Q: The target is YfcL protein from Alteromonadaceae: MCESVNSDVAKQKFDDFVDATQAYLDGVVVYGNDQELFIASYLTGHFSLVGSNALGLDDYSLAALNRYMLESLEKAYANNEVQGQDQVQVSALWQRLFVEADVLA

The starting nanobody, numbered sequentially along its chain, is: QVQLVESGGGLVQAGGSLRLSCGASGTIRHIFRMGWYRQASGKQRELVASIFPSGVTRYADSVKGRFTISRDNAKNTVYLQMNSLKPEDTAVYYCKALLIRSLDEDDYWGQGTQVTVSS

Computed backbone of the complex, before any changes:
């Protein structure tokens, strides 16, 4: 009961962050240089999958979203999908975007 | 890369209204957040209002219900409508744009516009 009311507020904050982040990533993909395009497109793929899974599980915690994102990226890095400086840039871009979740909270 | 030009400040009586404008030019497609900050004499700069690419907005508690941030995408301009102004709203108001990129992030600031609210 009380958790349901908190879930509605959490869902709104989750949706606001997802909407802002997706709108931003869509713009960067169009106008970035080749490296920016690669990094943003890579992150968008993970973000879209993780966000879709969170909706399917009714889990709207921004902390959980971050945890799922880091796990998804860690698995990709362990499987050598991207390496070296690309890993650093993907992780840095995610961290910079996630910091804005506090502004939206 | 981004230039911000503010306007609309001035002297106004308590209870009055002002509308601030901030025109952005340059590489505006990387902007993640635009906002208004203010700095009263002798105080630290504080966030007043923010607007995100999706259109979502956020406000400082001290201005909720009185101030409205909005965006005109066709003109690349962000506005701050300030209603029911109080003497404590007296400050220099700054427009800020936050750009996020894979390698860095940059804050761009306007030069500020003075708002003075007299009783």
């Amino acid at each position: 009961m009380c958790e349901s009311v908190n879930s509605d507020v959490a869902k709104q904050k989750f949706d606001d962050f997802v909407d802002a982040t997706q709108a931003y990533l869509d713009g960067v993909v169009v106008y970035g240089n080749d490296q920016e395009l690669f990094i943003a497109s890579y992150l968008t793929g993970h973000f879209s999958l993780v966000g879709s899974n969170a909706l399917g599980l009714d889990d709207y915690s921004l902390a959980a979203l971050n945890r799922y994102m880091l796990e998804s990226l860690e698995k990709a890095y362990a499987n050598n999908e991207v390496q070296g400086q690309d890993q650093v840039q993907v992780s840095a871009l995610w961290q910079r975007l996630f910091v804005e979740a506090d502004v939206l909270a | 890369q981004v230039q911000l030009v503010e306007s609309g400040g001035g002297l106004v009586q308590a209870g009055g209204s002002l509308r601030l404008s901030c025109g952005a030019s340059g590489t505006i497609r990387h902007i993640f957040r635009m906002g208004w900050y203010r700095q009263a004499s002798g105080k630290q700069r504080e966030l007043v209002a923010s607007i995100f690419p999706s259109g979502v907005t956020r406000y400082a508690d001290s201005v909720k219900g009185r101030f409205t941030i909005s965006r005109d995408n066709a003109k690349n301009t962000v506005y701050l409508q300030m209603n029911s102004l109080k003497p404590e709203d007296t400050a220099v108001y700054y427009c800020k744009a936050l750009l996020i990129r894979s390698l860095d992030e940059d804050d761009y600031w306007g030069q500020g516009t003075q708002v003075t609210v007299s009783s």

A: All structures and binding outcomes here are computational predictions, and none has been measured.

Q: Is this binder improved by V to H at position 56 and R to S at position 101?

A: It appears not; predicted binding worsens sharply. Binder V56 in CDR2 rests against target D16, and R101 in CDR3 makes a backbone hydrogen bond to target R96. The variant has no reliable pose, leaving the cause unclear. The starting design remains the incumbent.

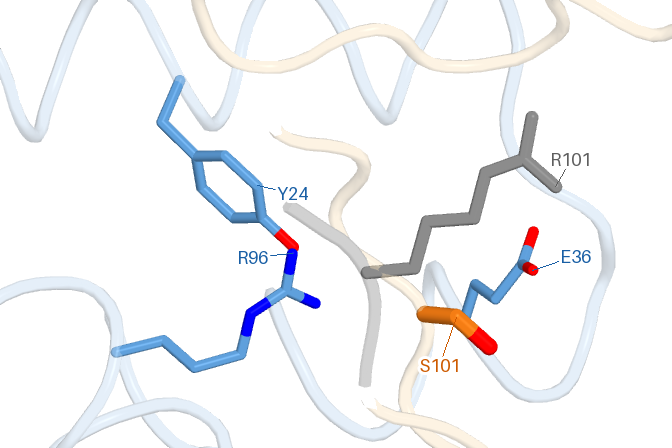
R to S at position 101 near target Y24, E36 and R96, with the old side chain gray, the new one orange and target residues blue. In every panel, a dashed line is a polar contact in that particular model; the text counts only contacts that most of the models share.

Q: Which way does binding move with R to G at position 33 and D to S at position 104?

A: Steeply downward in the prediction, so the incumbent stays. Binder R33 in CDR1 forms a salt bridge with target E100, while D104 in CDR3 only grazes target R96. No dependable pose emerges, but glycine cannot supply that bridge, making it the likelier culprit.

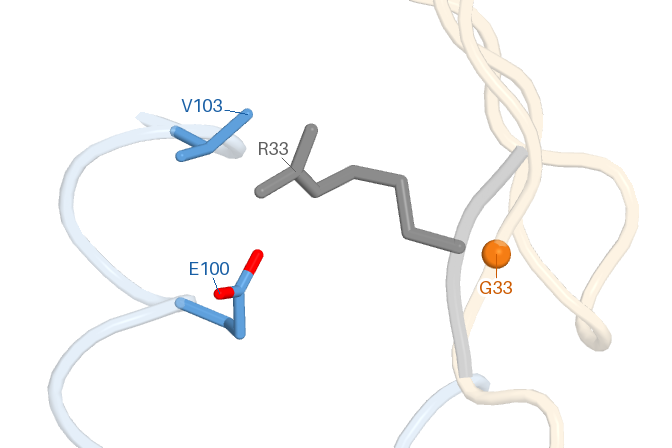
R to G at position 33, laid onto the earlier pose, with target E100 and V103.

Q: Do I to V at position 31 and R to A at position 33 reduce the hold on the target?

A: Yes, the predicted hold is greatly reduced, and both are dropped. Binder I31 only brushes target Y24, whereas alanine again removes the charge facing target E100. The pose is uncertain, but two losses sharing that removal suggest the arginine matters.

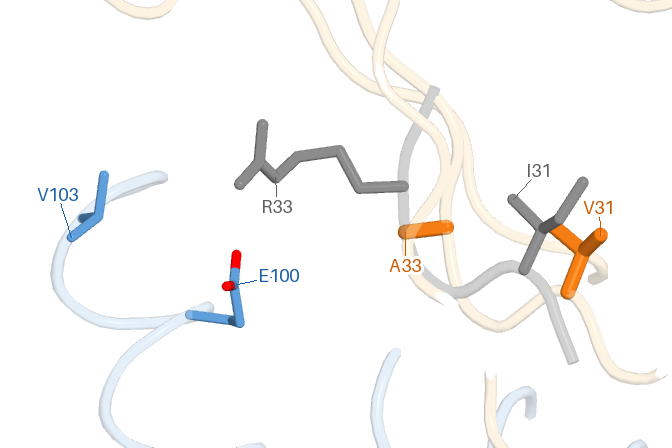
R to A at position 33 and I to V at position 31, with target E100 and V103.

Q: Does the binder benefit from R to H at position 29, S to L at position 102 and D to S at position 104?

A: It appears so; predicted binding improves greatly, making this the incumbent. Binder H29 keeps the arginine's contact with target Y31. At 102, serine touches target I39 and makes a backbone hydrogen bond to R96; leucine instead spreads across target Q35, E36, I39 and Q89. Binder S104 has no steady contact, while H30 gains packing and a hydrogen bond with target E36. Leucine's larger nonpolar surface plausibly helps, though no swap is isolated.

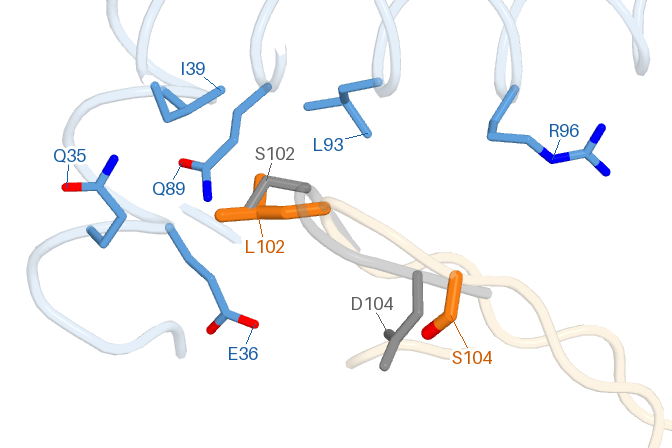
S to L at position 102 and D to S at position 104, with target Q35, E36, I39, Q89 and R96.

Q: What direction does binding take with F to L at position 52, I to L at position 100 and E to H at position 105?

A: Sharply downward, as modelled, so none is kept. Binder F52 lies against target A20, V103 and L104. Binder I100 packs against target Y24, R96 and L97, and E105 against R96. Leucines may fit those surfaces poorly, but without a trustworthy pose that is conjecture.

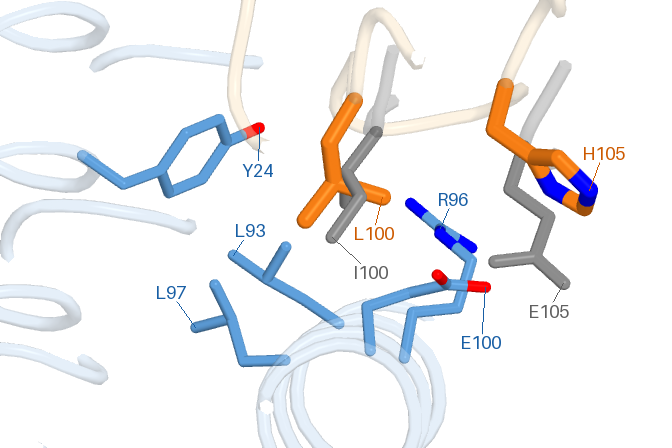
I to L at position 100 and E to H at position 105, with target Y24, R96, L97 and E100.

Q: Is the hold weakened by P to S at position 53 and R to T at position 101?

A: No, the predicted hold becomes firmer, and this design takes over. Binder P53 packs against target A23 and Y24, which serine only skims. Binder R101 has little contact in the outgoing design, while threonine makes a backbone hydrogen bond to target R96. That bond may outweigh the lost packing, which includes binder H30 on target E36 and binder L103 on target Q89.

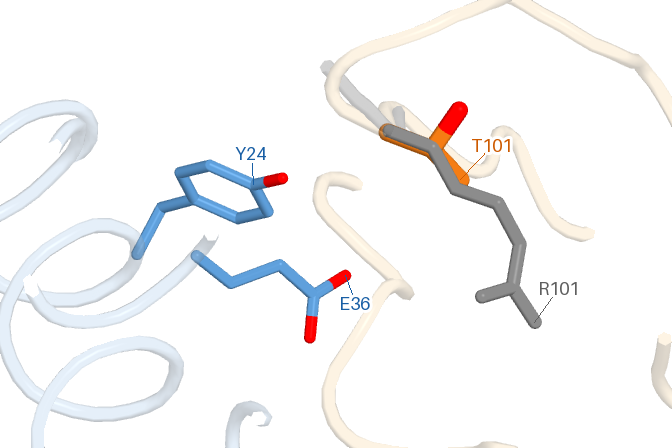
R to T at position 101, with target Y24 and E36.

Q: Is the binder improved by F to H at position 32, S to D at position 54 and V to T at position 56?

A: It appears not; predicted binding falls heavily, and the incumbent stands. Binder F32 nestles among target A20, Y24, L97 and E100, S54 meets target D19 and A20, and V56 meets target D16. The variant cannot be placed confidently. Histidine may be too polar for its site, and aspartate may repel D19.

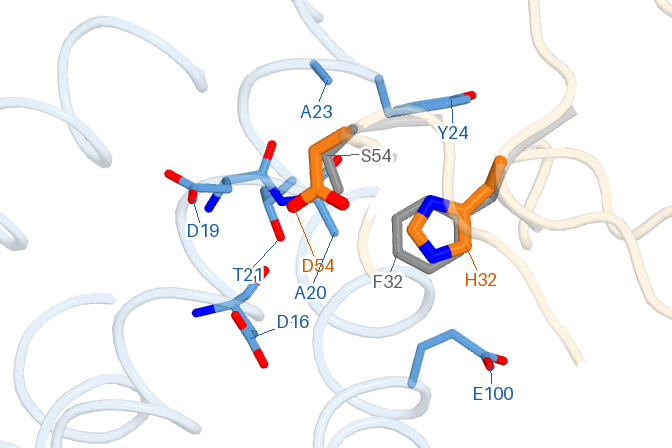
F to H at position 32 and S to D at position 54, laid onto the earlier pose, with target D19, A20, Y24 and E100.

Q: How does binding shift with S to L at position 53 and S to V at position 104?

A: Downward in the prediction, so both serines stay. Leucine turns a light touch into packing against target A23, and valine, like serine, hardly reaches target R96. These contacts do not explain the decline.

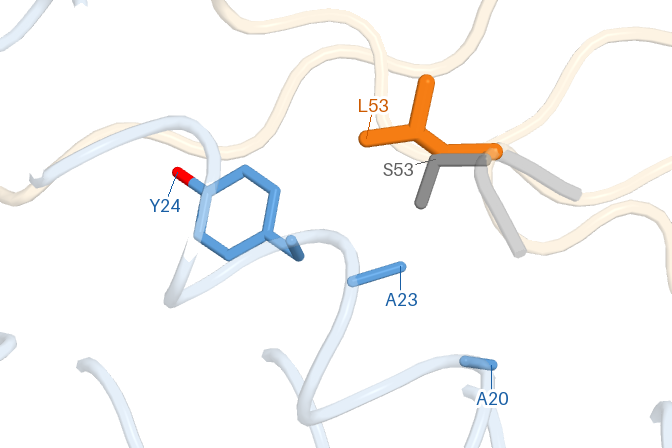
S to L at position 53, with target A20, A23 and Y24.

Q: Do S to R at position 53 and S to N at position 54 loosen the hold?

A: Yes, the predicted hold is reduced, and neither is kept. Binder R53 adds packing against target A23 and Y24, while N54 retains serine's contacts with target D19 and A20. More contact at 53 again accompanies a loss, so a small residue may fit best, though both designs carry a second swap.

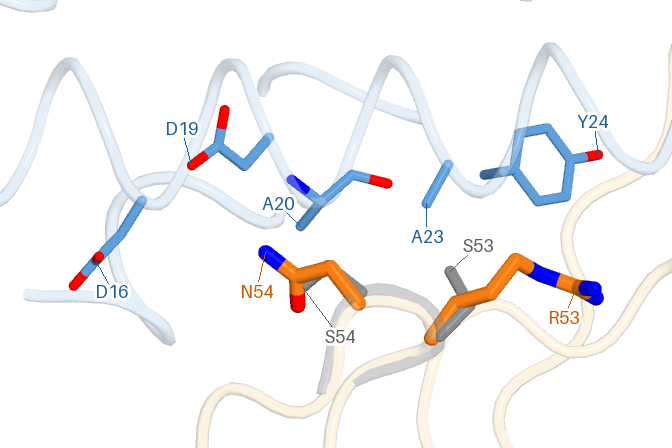
S to R at position 53 and S to N at position 54, with target D19, A20, A23 and Y24.

Q: Is the binder better with F to G at position 32 and S to I at position 104?

A: It appears not; predicted binding is far weaker, so the incumbent remains. Glycine trades the ring's broad packing for a faint touch on target Y24. The pose shifts: binder I104 gains a backbone hydrogen bond to target R96 and other contacts form, but binder H30 loses its bond to target E36. The missing ring probably leaves a hollow.

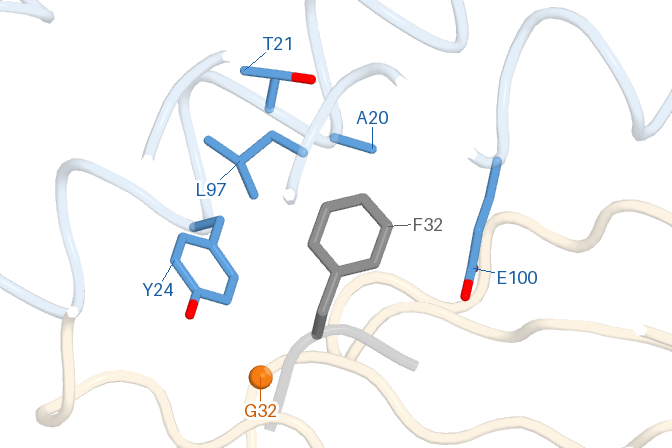
F to G at position 32, with target A20, Y24, L97 and E100.

Q: Which way does binding go with R to G at position 58 and L to I at position 98?

A: Far downward, as computed, and both are discarded. Binder R58 forms a salt bridge with target D16 and a hydrogen bond to the backbone of target L104; glycine makes neither. Binder I98 contacts target E100 just as leucine does. Losing the arginine's bonds likely costs more than new packing on target E100 and A101 returns.

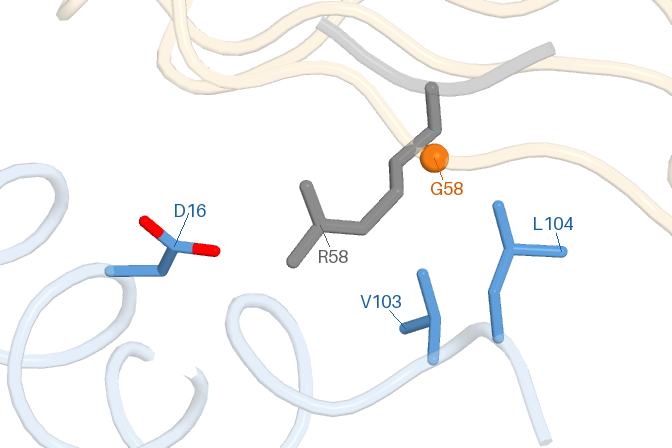
R to G at position 58, with target D16, V103 and L104.

Q: Does the hold suffer from R to N at position 58, I to V at position 100 and T to I at position 101?

A: Yes, the predicted hold is much reduced, leaving the incumbent in place. No convincing pose is found. Asparagine lacks the charge to pair with target D16, and valine offers less bulk to target Y24 and L97. The fate of binder T101's backbone bond is unknown.

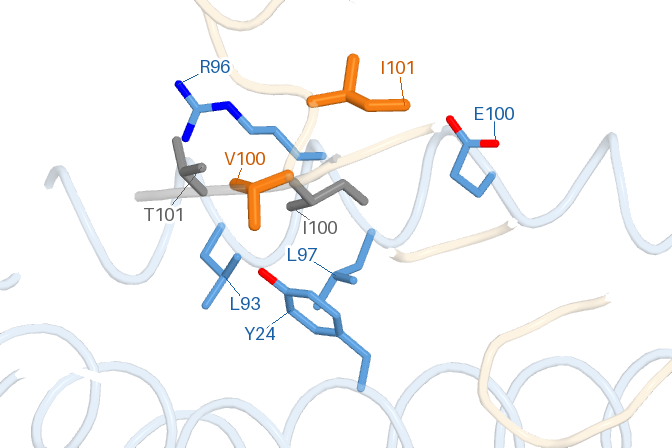
I to V at position 100 and T to I at position 101, laid onto the earlier pose, with target Y24, R96 and L97.

Q: Is the binder improved by H to N at position 30 and E to R at position 105?

A: It appears so; predicted binding strengthens, and this becomes the incumbent. Binder E105 sits near the like charge of target E100, whereas arginine forms a salt bridge with it and packs against target R96 and V99. Binder N30 preserves the hydrogen bond to target E36, while H29 gains its own and contacts target V28 and G32. Turning repulsion into attraction is a plausible cause, though the CDR1 changes may contribute.

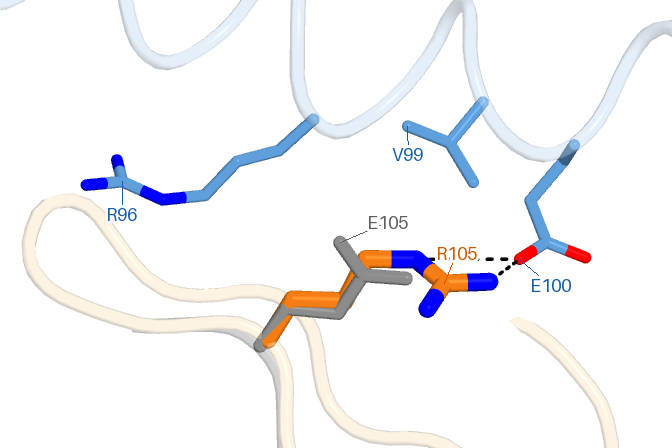
E to R at position 105, with target R96, V99 and E100.

Q: Where does binding head with I to L at position 100 and S to R at position 104?

A: Steeply downward in the model, so neither is retained. Leucine keeps isoleucine's packing partners and backbone hydrogen bond to target Y24. Binder R104 scarcely reaches target R96, and binder R105 loses contact with target V99. So little change explains the drop poorly; leucine's shape or positive charge near R96 could be responsible.

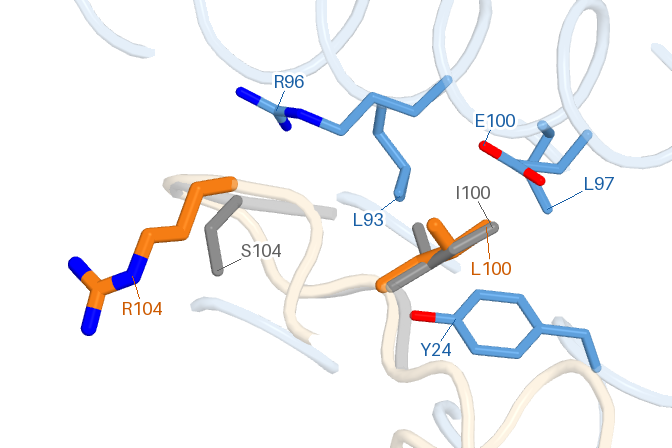
I to L at position 100 and S to R at position 104, with target Y24, R96 and L97.

Q: Do F to L at position 32, R to V at position 58 and R to Y at position 105 weaken the hold?

A: Yes, the predicted hold is reduced, and the incumbent stays. Binder L32 still reaches target Y24 and E100 but loses A20 and L97. Binder V58 gives up the bonds to target D16 and L104. Binder Y105 keeps its packing but replaces the salt bridge to target E100 with a hydrogen bond. Any of these could contribute.

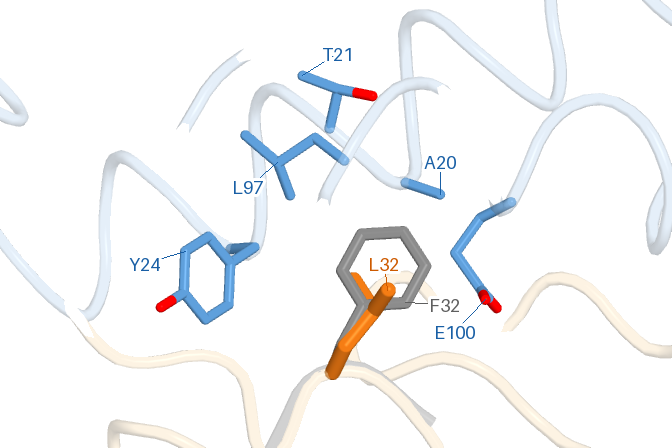
F to L at position 32, with target A20, Y24, L97 and E100.

Q: Does the binder gain from N to W at position 30, S to K at position 54 and L to Y at position 98?

A: It appears not; predicted binding deteriorates badly, and all are dropped. Binder N30 hydrogen-bonds to target E36, S54 touches target D19, and L98 rests on target E100. Larger side chains may crowd these sites, but there is no reliable pose to confirm it.

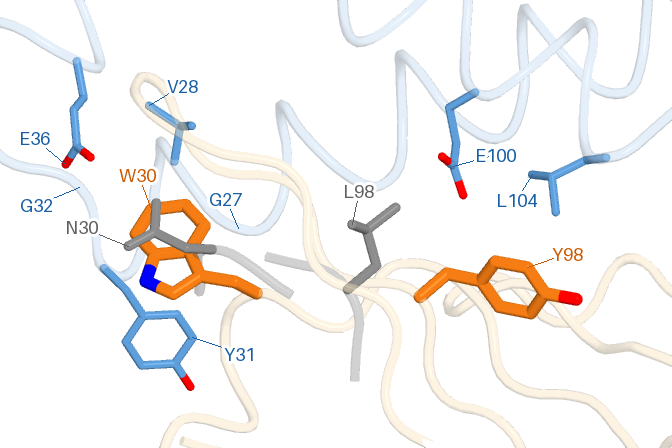
N to W at position 30 and L to Y at position 98, with target Y31, E36 and E100.

Q: Which design is best overall?

A: The incumbent, predicted to bind far better than the start, with a confidently modelled interface. It carries H29, N30, S53, T101, L102, S104 and R105.

Its sequence is: QVQLVESGGGLVQAGGSLRLSCGASGTIHNIFRMGWYRQASGKQRELVASIFSSGVTRYADSVKGRFTISRDNAKNTVYLQMNSLKPEDTAVYYCKALLITLLSRDDYWGQGTQVTVSS

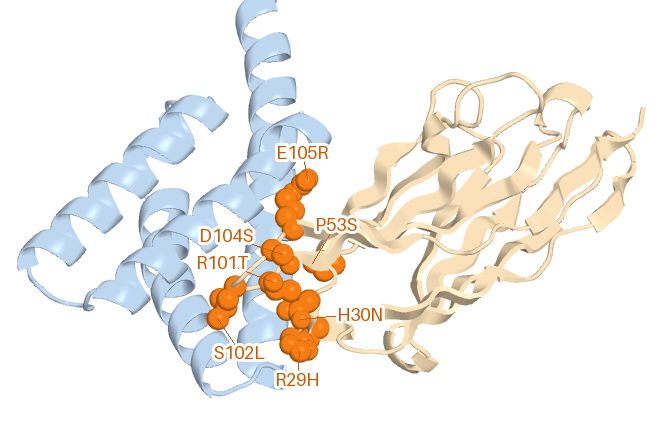
The final complex, with the target pale blue, the binder pale orange and side chains that differ from the start as orange spheres.

Q: What does this target want from a binder?

A: The predictions favor positive charge facing its acidic residues: binder R33 and R105 at target E100, and binder R58 at target D16. They favor hydrogen-bonding side chains at binder positions 29 and 30 for target E36. Nonpolar packing comes from binder F32 and I100 around target Y24 and L97, F52 on target A20 and L104, and L102 around target I39. Binder residues 101 to 103 add backbone hydrogen bonds to target R96.

They also favor small serines at binder positions 53, 54 and 104, with S53 finally hydrogen-bonding to the backbone of target Y24. They disfavor removing R33 or R58, shrinking F32, replacing I100 even conservatively, and placing an acid beside target E100. Because every design combines swaps, each preference remains an inference.